# Substitutions in a minibinder against a GFA family protein

The target was a GFA family protein from Alphaproteobacteria.

Target sequence: MDENPPFVLMGGCFCGGVRYRSKTRPLNALVCHCRTCQKTVGSAFNASILFKDDAIELEGGIVYYSSSPILERGHCGRCGSSVVARVRSRGWTMVTAGTLDDPAQFHADAHVWTCEKQPWLAISDGLPTFEQMSPKG

Starting binder: GFLRAVLRRYGGDGSPRAREIVRVARLATDIFDEAVRTGDKAGLNIVKTMLIQFHLTFPDAFEDEEIDRAYQALFDDTVRRLNN

Modelled complex:
């Protein structure tokens, strides 16, 4: 019995002008507390879901900018929602969990860069925490 | 493999950045080896997270073709083992 229900994940920006969908389960899902993520999404952290490029379809008017030599971040050109990021060299596309149509589909594997976490935020979900990019022993 | 490629490029570089690159690569490799030996999928998930973060944090390391290829091999092996 190898049948699983089809996996479908969909989401988009606030105004509906940017949409995405995936029929393939993601590679990874993380909550990143680094200062770059805080500034680029305008929130206490960036919760994101990572896909291979060929596993996710993106539509709509996305405006991209480079936040590092390998990382481009995209927002809706109409409403400004931070929706996506991509690493072209690895064929990776990430979507921001706040843009999911069904927020219950977000299941993080870990919190990363907790050394830069906003001080008022308490993590109590029991997930692994990484001060930067590696677990504390 | 990945650690050997990293050590070749950065092992003799005394800078704090190079030491951090080597430290993270070594730790990921050690966790990977132990996870494979013991069948620990939680350890493999940790390695996957570390590798994703390594690439995002040290993108310049991937200008080295040996590091790039060995990284991809380790990443693919980690994902393959998690899916089994």
């Amino acid at each position: 019995m190898d049948e699983n229900p089809p996996f479908v994940l969909m989401g988009g920006c606030f105004c509906g002008g940017v949409r995405y969908r995936s029929k393939t389960r993601p590679l990874n899902a993380l909550v990143c507390h680094c200062r770059t993520c805080q500034k680029t999404v305008g929130s206490a952290f960036n919760a994101s879901i990572l896909f291979k490029d060929d596993a996710i379809e993106l539509e709509g008017g996305i405006v991209y900018y480079s936040s590092s030599p390998i990382l481009e971040r995209g927002h809706c050109g109409r409403c400004g929602s931070s929706v996506v990021a991509r690493v072209r060299s690895r064929g990776w596309t990430m979507v921001t969990a706040g843009t999911l149509d069904d927020p219950a589909q977000f299941h993080a594997d870990a919190h990363v860069w907790t050394c830069e976490k906003q001080p008022w935020l308490a993590i109590s979900d029991g997930l692994p925490t990484f001060e930067q990019m590696s677990p504390k022993g | 493999g990945f650690l050997r490629a990293v050590l070749r490029r950065y092992g003799g570089d005394g800078s704090p950045r190079a030491r951090e690159i080597v430290r993270v690569a070594r730790l990921a490799t050690d966790i990977f080896d132990e996870a494979v030996r013991t069948g620990d999928k939680a350890g493999l998930n940790i390695v996957k997270t570390m590798l994703i973060q390594f690439h995002l944090t040290f993108p310049d390391a991937f200008e080295d073709e040996e590091i790039d290829r060995a990284y991809q091999a380790l990443f693919d092996d980690t994902v393959r083992r998690l899916n089994n």

All structures and binding outcomes here are computed predictions, with no experimental measurements behind them.

## Tyrosine in place of Phe58 and Asp68

The binder's loop residue Phe58 lay against target Met133, and Asp68, in helix 5, formed a salt bridge with target Arg90. With tyrosine at both positions, affinity in silico declined relative to the starting design, which remained the incumbent.

Tyr58 kept the methionine contact, but Tyr68 found no steady partner, and binder His55 lost its contacts with target Ile70 and Ser89. Giving up the charge pair was a plausible cost.

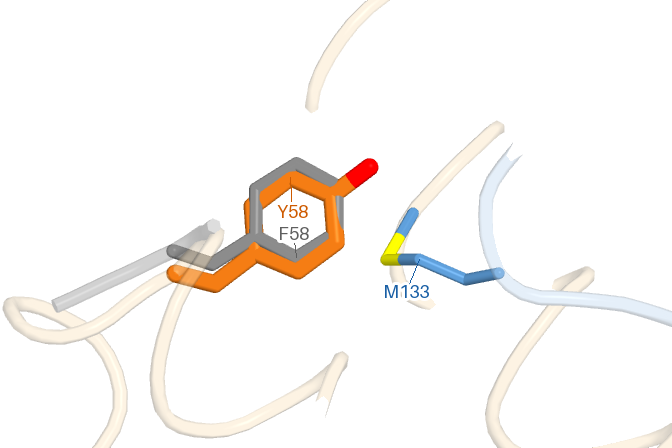
Tyrosine in place of Phe58 beside target Met133, with the old side chain gray, the new one orange and target residues blue. Only one of the repeated predictions is pictured each time, with dashes for its possible hydrogen bonds; the description keeps to bonds found in a majority of the models.

## Glutamate in place of Lys48, tryptophan in place of His55

In the binder's helix 3, Lys48 hydrogen-bonded to the backbone of target Leu27. His55 touched target Ile70, Arg90 and Trp92 and hydrogen-bonded to Ser89. The variant with glutamate at 48 and tryptophan at 55 was predicted to bind far worse.

It could not be placed reliably on the target. Glutamate cannot donate lysine's hydrogen bond, and tryptophan may have been too broad, but neither explanation was isolated.

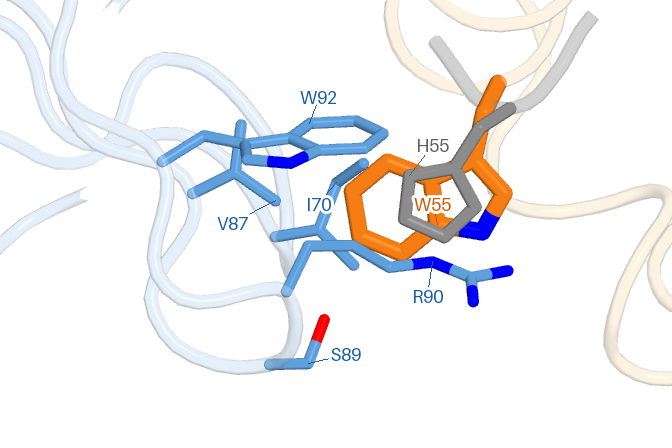
Tryptophan in place of His55, with target Ile70, Ser89, Arg90 and Trp92.

## Histidine in place of Leu56, arginine in place of Phe62

Binder Leu56 grazed target Ile70 and Val87, while Phe62 rested on target Arg90. For the binder carrying histidine and arginine, respectively, the modelled association was strongly disfavored relative to the incumbent.

No dependable bound arrangement emerged. A polar ring near hydrophobic side chains and a positive charge near Arg90 were both possible liabilities.

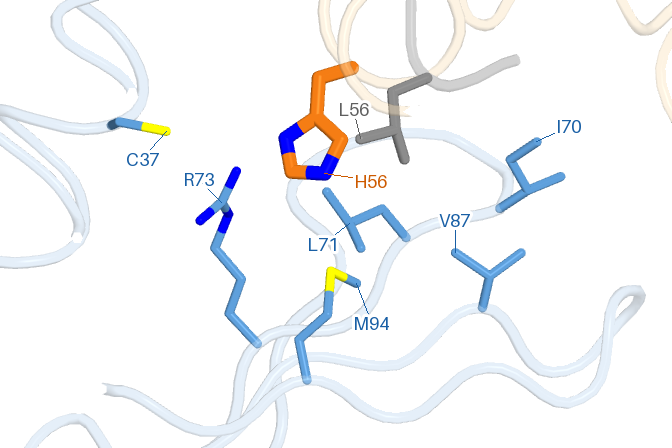
Histidine in place of Leu56, near target Ile70 and Val87.

## Tryptophan in place of Thr49 and His55, tyrosine in place of Met50

Binder Thr49 touched target Leu30 and Phe130, Met50 met Ser134 and Pro135, and His55 sat by Arg90 and Trp92. With tryptophan at 49 and 55 and tyrosine at 50, computed affinity fell steeply.

The binder's placement was uncertain. So much added bulk on helix 3 may have kept it from seating.

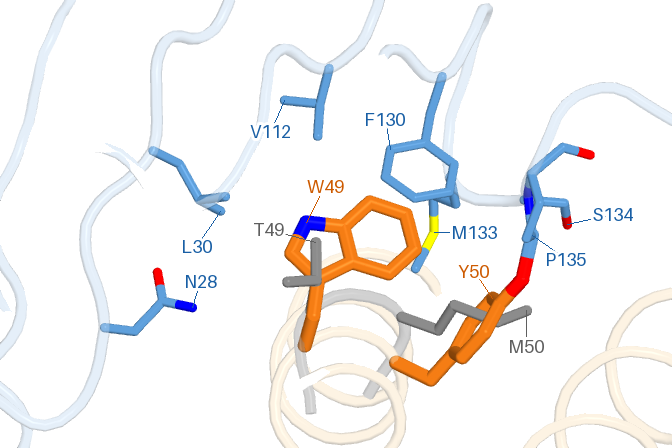
Tryptophan in place of Thr49 and tyrosine in place of Met50, near target Leu30, Phe130 and Pro135.

## Asparagine in place of Gln53, methionine in place of His55, leucine in place of Phe62

Binder Gln53 lay against target Val112 and Met133 and hydrogen-bonded to Trp113. His55 and Phe62 both touched target Arg90. With asparagine, methionine and leucine in their respective places, the variant was expected to bind worse.

Asn53 kept the Trp113 bond and added one to target Gln132's backbone, but lost Val112. Met55 reached target Val87 while giving up Ile70 and Ser89, and Leu62 only brushed Arg90. The lost packing may have outweighed the gains.

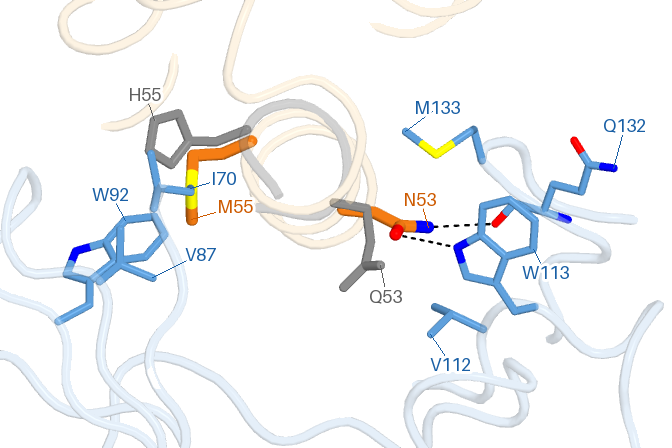
Methionine in place of His55 and asparagine in place of Gln53, with target Val87, Trp92, Val112 and Trp113.

## Methionine in place of Glu20, tyrosine in place of Phe75

Binder Glu20, in helix 2, skimmed target Gln132, and Phe75, in helix 5, leaned on target Trp92. With methionine at 20 and tyrosine at 75, predicted association was heavily disfavored.

The prediction gave no trustworthy complex, leaving the cause open. Tyrosine's hydroxyl might have been awkward in a nonpolar spot.

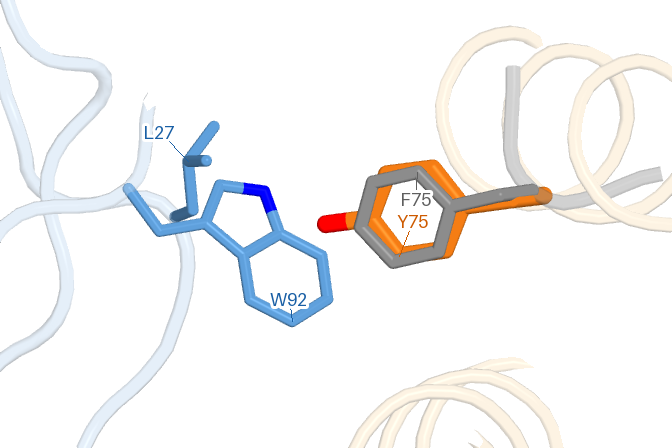
Tyrosine in place of Phe75, beside target Leu27 and Trp92.

## Proline in place of Gly14, glutamate in place of Arg17, asparagine in place of Gln53

Binder Gly14 and Arg17 had no steady target partners, whereas Gln53 touched Val112, Trp113 and Met133. With proline, glutamate and asparagine, respectively, affinity in silico declined.

Pro14 and Glu17 stayed off the target. Binder Pro59 gained target Pro69, and His55 lost its Ser89 bond. Asn53 again traded Val112 for the Gln132 backbone, suggesting that glutamine's extra length was useful.

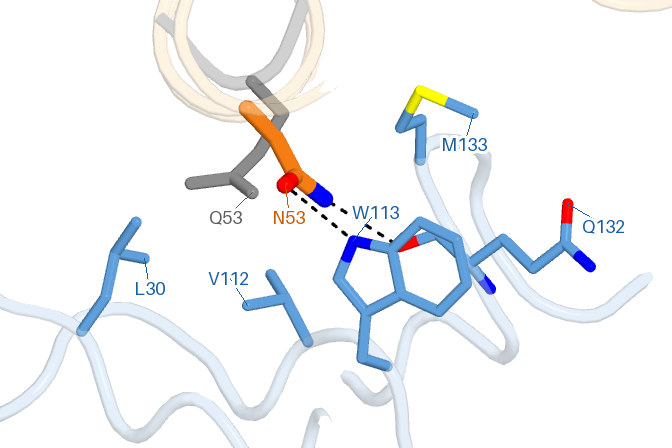
Asparagine in place of Gln53, with target Val112, Trp113, Gln132 and Met133.

## Isoleucine in place of Arg23 and Leu56, serine in place of Met50

Binder Arg23 lightly touched target Ser134, Met50 rested on Ser134 and Pro135, and Leu56 grazed Ile70 and Val87. The variant with isoleucine at 23 and 56 and serine at 50 was predicted to bind much worse.

No convincing binding mode was found. Serine may have been too short and polar to replace methionine's packing.

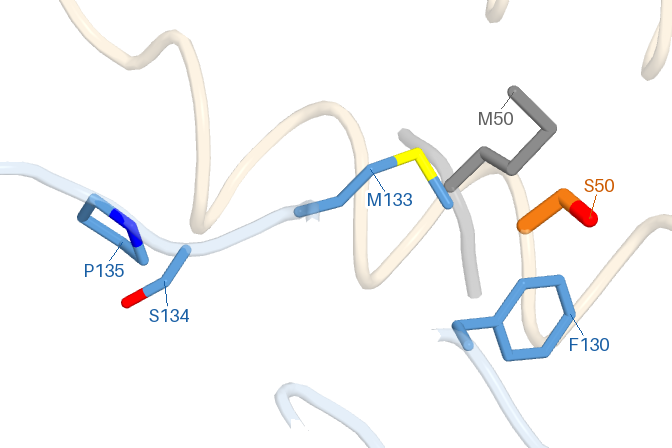
Serine in place of Met50, near target Phe130, Ser134 and Pro135.

## Alanine in place of Leu27, tyrosine in place of Ile52, serine in place of Asp68

The binder's Leu27 brushed target Ser134 and Pro135, Ile52 nestled against Asn28, Leu50 and Trp92, and Asp68 paired with Arg90. With alanine, tyrosine and serine, respectively, modelled association was strongly disfavored.

Ala27 lost touch with the target, Tyr52 exchanged Asn28 for Leu30, and Ser68 offered Arg90 only a hydrogen bond. A new salt bridge from binder Lys48 to target Asp109 apparently could not compensate.

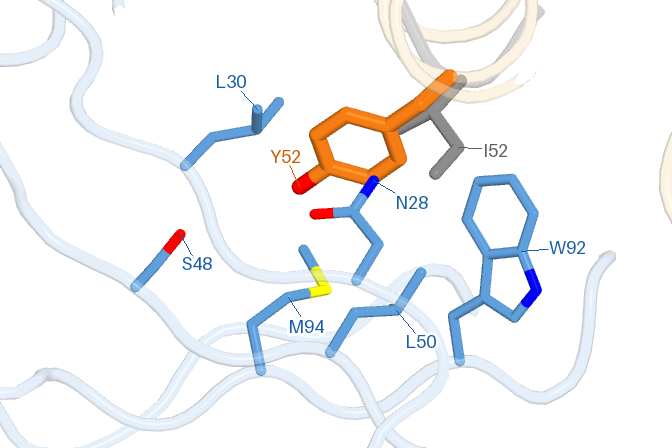
Tyrosine in place of Ile52, with target Asn28, Leu30, Leu50 and Trp92.

## Methionine in place of Lys48, serine in place of Thr49, aspartate in place of Phe58

Binder Lys48 bonded to target Leu27's backbone, Thr49 touched Leu30 and Phe130, and Phe58 met Met133. With methionine, serine and aspartate, respectively, computed affinity improved, and this variant became the incumbent.

Ser49 hydrogen-bonded to target Asn28 and kept Phe130, which binder Met50 now also touched. Met48 and Asp58 made only glancing contacts. The new hydrogen bond may have helped, but no single substitution could be credited.

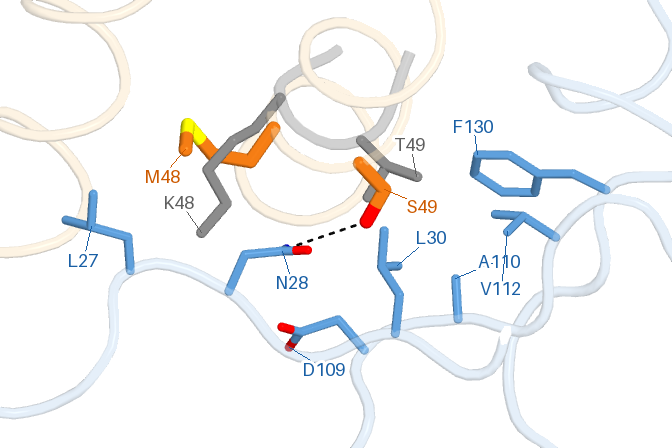
Serine in place of Thr49 and methionine in place of Lys48, with target Leu27, Asn28 and Phe130.

## Aspartate in place of Glu20, threonine in place of Ile52, glutamate in place of Asp58

In the new incumbent, Glu20 lay against target Met133, Asp58 just reached it, and Ile52 touched Asn28, Leu50 and Trp92. The variant with aspartate at 20, threonine at 52 and glutamate at 58 was expected to bind far worse.

Glu58 settled onto Met133 as Asp20 drew back. Thr52 hydrogen-bonded to Asn28 and touched target Leu30, but left Leu50 and Trp92, probably a poor exchange on so hydrophobic a patch.

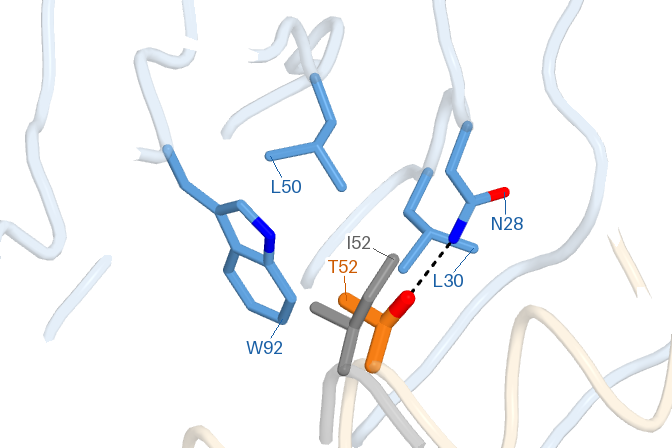
Threonine in place of Ile52, with target Asn28, Leu30, Leu50 and Trp92.

## Phenylalanine in place of Met50 and Ile52, tyrosine in place of Pro59

Binder Met50 touched target Phe130, Ser134 and Pro135, Ile52 occupied the Trp92 patch, and Pro59, in helix 4, met Ile70. With phenylalanine at 50 and 52 and tyrosine at 59, predicted association was disfavored.

Phe52 additionally reached target Leu30 and Met94, and Tyr59 reached Ser68 and Pro69. However, Phe50 swapped Ser134 and Pro135 for Met133, and binder Gln53 lost its Trp113 bond. The larger rings may have shifted helix 3.

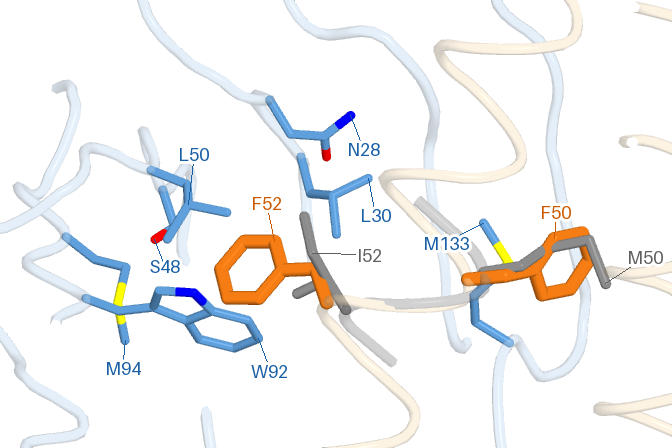
Phenylalanine in place of Ile52 and Met50, near target Leu50, Trp92, Met94 and Met133.

## Threonine in place of Ser49, proline in place of His55

Binder Ser49 engaged target Asn28 and Phe130, while His55 touched Ile70, Arg90 and Trp92. With threonine at 49 and proline at 55, affinity in silico was on par with the incumbent, which was retained.

Thr49 kept the Asn28 hydrogen bond and regained target Leu30, so either small hydroxyl side chain seemed workable. Pro55 touched only Trp92, suggesting that histidine's other contacts contributed little.

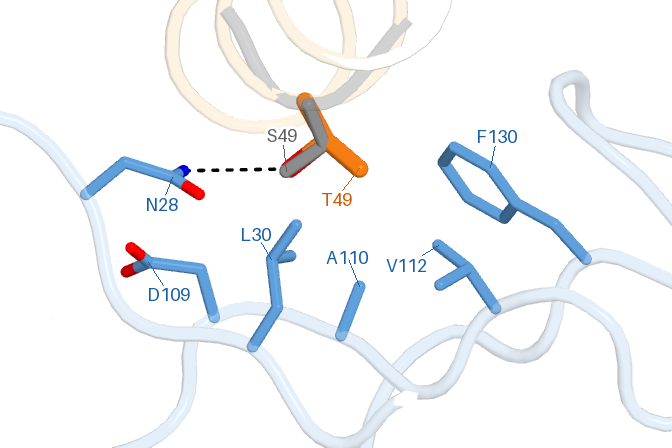
Threonine in place of Ser49, with target Asn28, Leu30 and Phe130.

## Alanine in place of His55, leucine in place of Phe62

Binder His55 and Phe62 both rested on target Arg90, with His55 also touching Ile70 and Trp92. The variant with alanine at 55 and leucine at 62 was predicted to bind about equally, and the incumbent stayed.

Ala55 kept only Trp92, Leu62 scarcely reached Arg90, and binder Ile46 gained target Pro128. Neither original ring appeared essential.

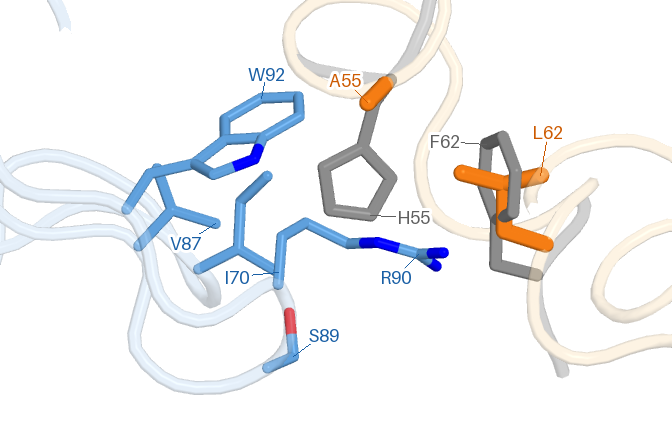
Alanine in place of His55 and leucine in place of Phe62, near target Arg90 and Trp92.

## Tyrosine in place of Asn45 and Thr57, valine in place of Phe75

Binder Asn45 touched target Asp109, Thr57 met Met133, and Phe75 spanned target Leu27 and Trp92. With tyrosine at 45 and 57 and valine at 75, modelled association was sharply disfavored.

Tyr45 kept Asp109 and made a backbone hydrogen bond to target Asn28, while Tyr57 moved to Trp113. Val75 lost Leu27 and hardly met Trp92, possibly leaving that surface poorly covered.

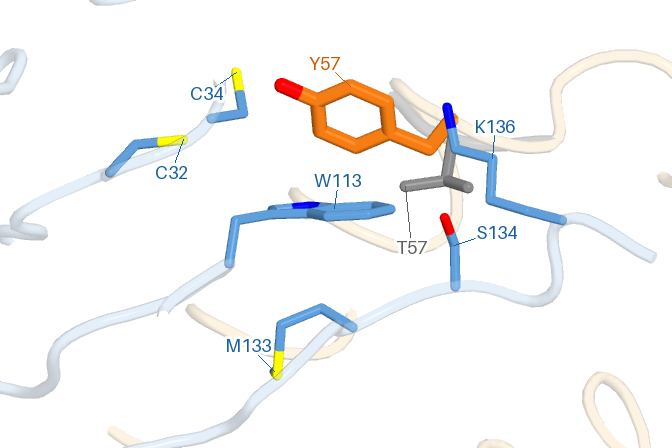
Tyrosine in place of Thr57, near target Trp113 and Met133.

## Aspartate in place of Glu20, methionine in place of Ile52

Binder Glu20 rested on target Met133, and Ile52 on Asn28, Leu50 and Trp92. With aspartate at 20 and methionine at 52, computed affinity dropped far below the incumbent's.

Asp20 had no steady partner. Met52 kept isoleucine's contacts and added target Leu30, but binder Ile46, Ser49 and Met50 lost Pro135, Phe130 and Ser134, respectively. Either the shorter acid or the loss of isoleucine's compact shape could have unsettled the fit.

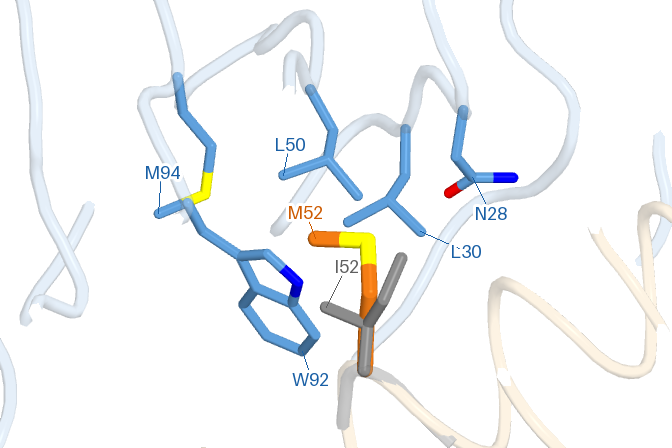
Methionine in place of Ile52, with target Asn28, Leu30, Leu50 and Trp92.

## Tyrosine in place of Asn45, phenylalanine in place of Ile46

In helix 3, binder Asn45 touched target Asp109, and Ile46 touched Pro135. The variant with tyrosine at 45 and phenylalanine at 46 was expected to bind much worse.

Phe46 spread across target Pro128, Phe130 and Pro135, but Tyr45 only skimmed Leu27 and Asp109. Binder His55 lost Trp92, and Phe75 lost target Leu27. The adjacent rings perhaps tilted the binder.

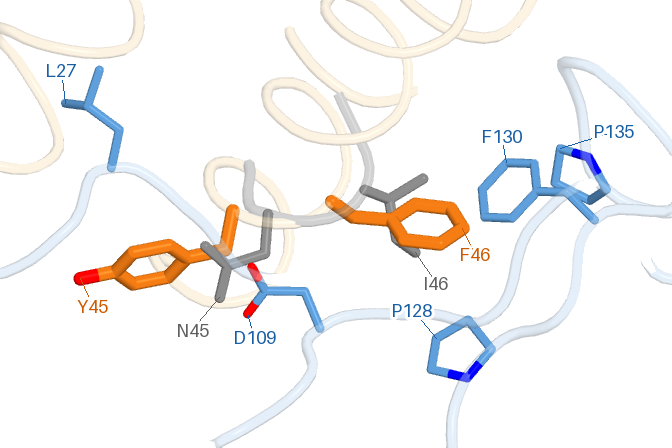
Phenylalanine in place of Ile46 and tyrosine in place of Asn45, with target Asp109, Pro128, Phe130 and Pro135.

## Valine in place of Arg17, tyrosine in place of His55

Binder Arg17, in helix 2, had no steady target contact, and His55 touched Ile70, Arg90 and Trp92. With valine at 17 and tyrosine at 55, predicted association was favored over the incumbent, and both substitutions were kept.

Tyr55 preserved those contacts, added target Val87 and hydrogen-bonded to Ser89, while binder Ile46 gained Pro128. A ring tipped with a hydroxyl plausibly suited this partly polar site better than histidine had. Val17 stayed off the target, though an indirect contribution remained possible.

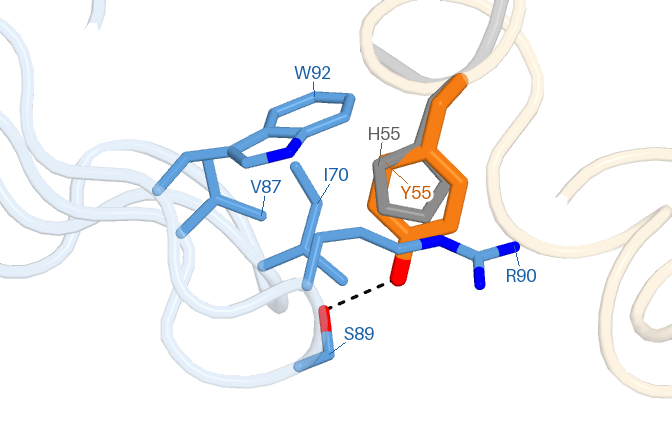
Tyrosine in place of His55, with target Ile70, Val87, Ser89, Arg90 and Trp92.

## The resulting design and what the target wants

That last variant was the best overall, carrying Val17, Met48, Ser49, Tyr55 and Asp58. Its interface was modelled with confidence, and it was predicted to bind far better than the starting design.

Final binder: GFLRAVLRRYGGDGSPVAREIVRVARLATDIFDEAVRTGDKAGLNIVMSMLIQFYLTDPDAFEDEEIDRAYQALFDDTVRRLNN

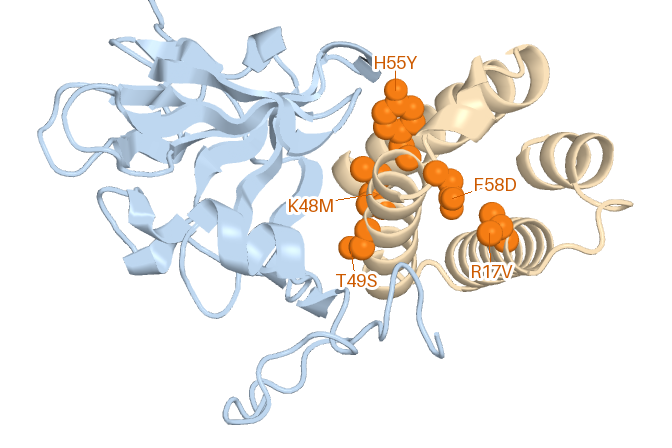
The final complex, with the target pale blue, the binder pale orange and side chains that differ from the start as orange spheres.

Because substitutions came in groups, preferences at single positions remain inferences. The predictions favored an interface carried by binder helix 3, with hydrophobic Ile46 and Met50 against target Phe130 and Pro135, and serine or threonine at 49 bonding to Asn28. They favored compact, branched Ile52 against target Leu50 and Trp92, and Gln53, long enough to touch Val112 while bonding to Trp113. Position 55 tolerated small residues, but did best with tyrosine reaching target Val87 and Ser89.

Around that helix, the predictions favored keeping binder Asp68 paired with target Arg90, Phe75 over target Leu27 and Trp92, and small Thr57 against Met133. They disfavored variants with aromatic bulk at binder positions 45, 46, 49, 50 or 57, tryptophan at 55, shorter side chains at 20 or 53, or any tested replacement for Ile52. On this target, extra contacts seemed to help only when the existing packing survived.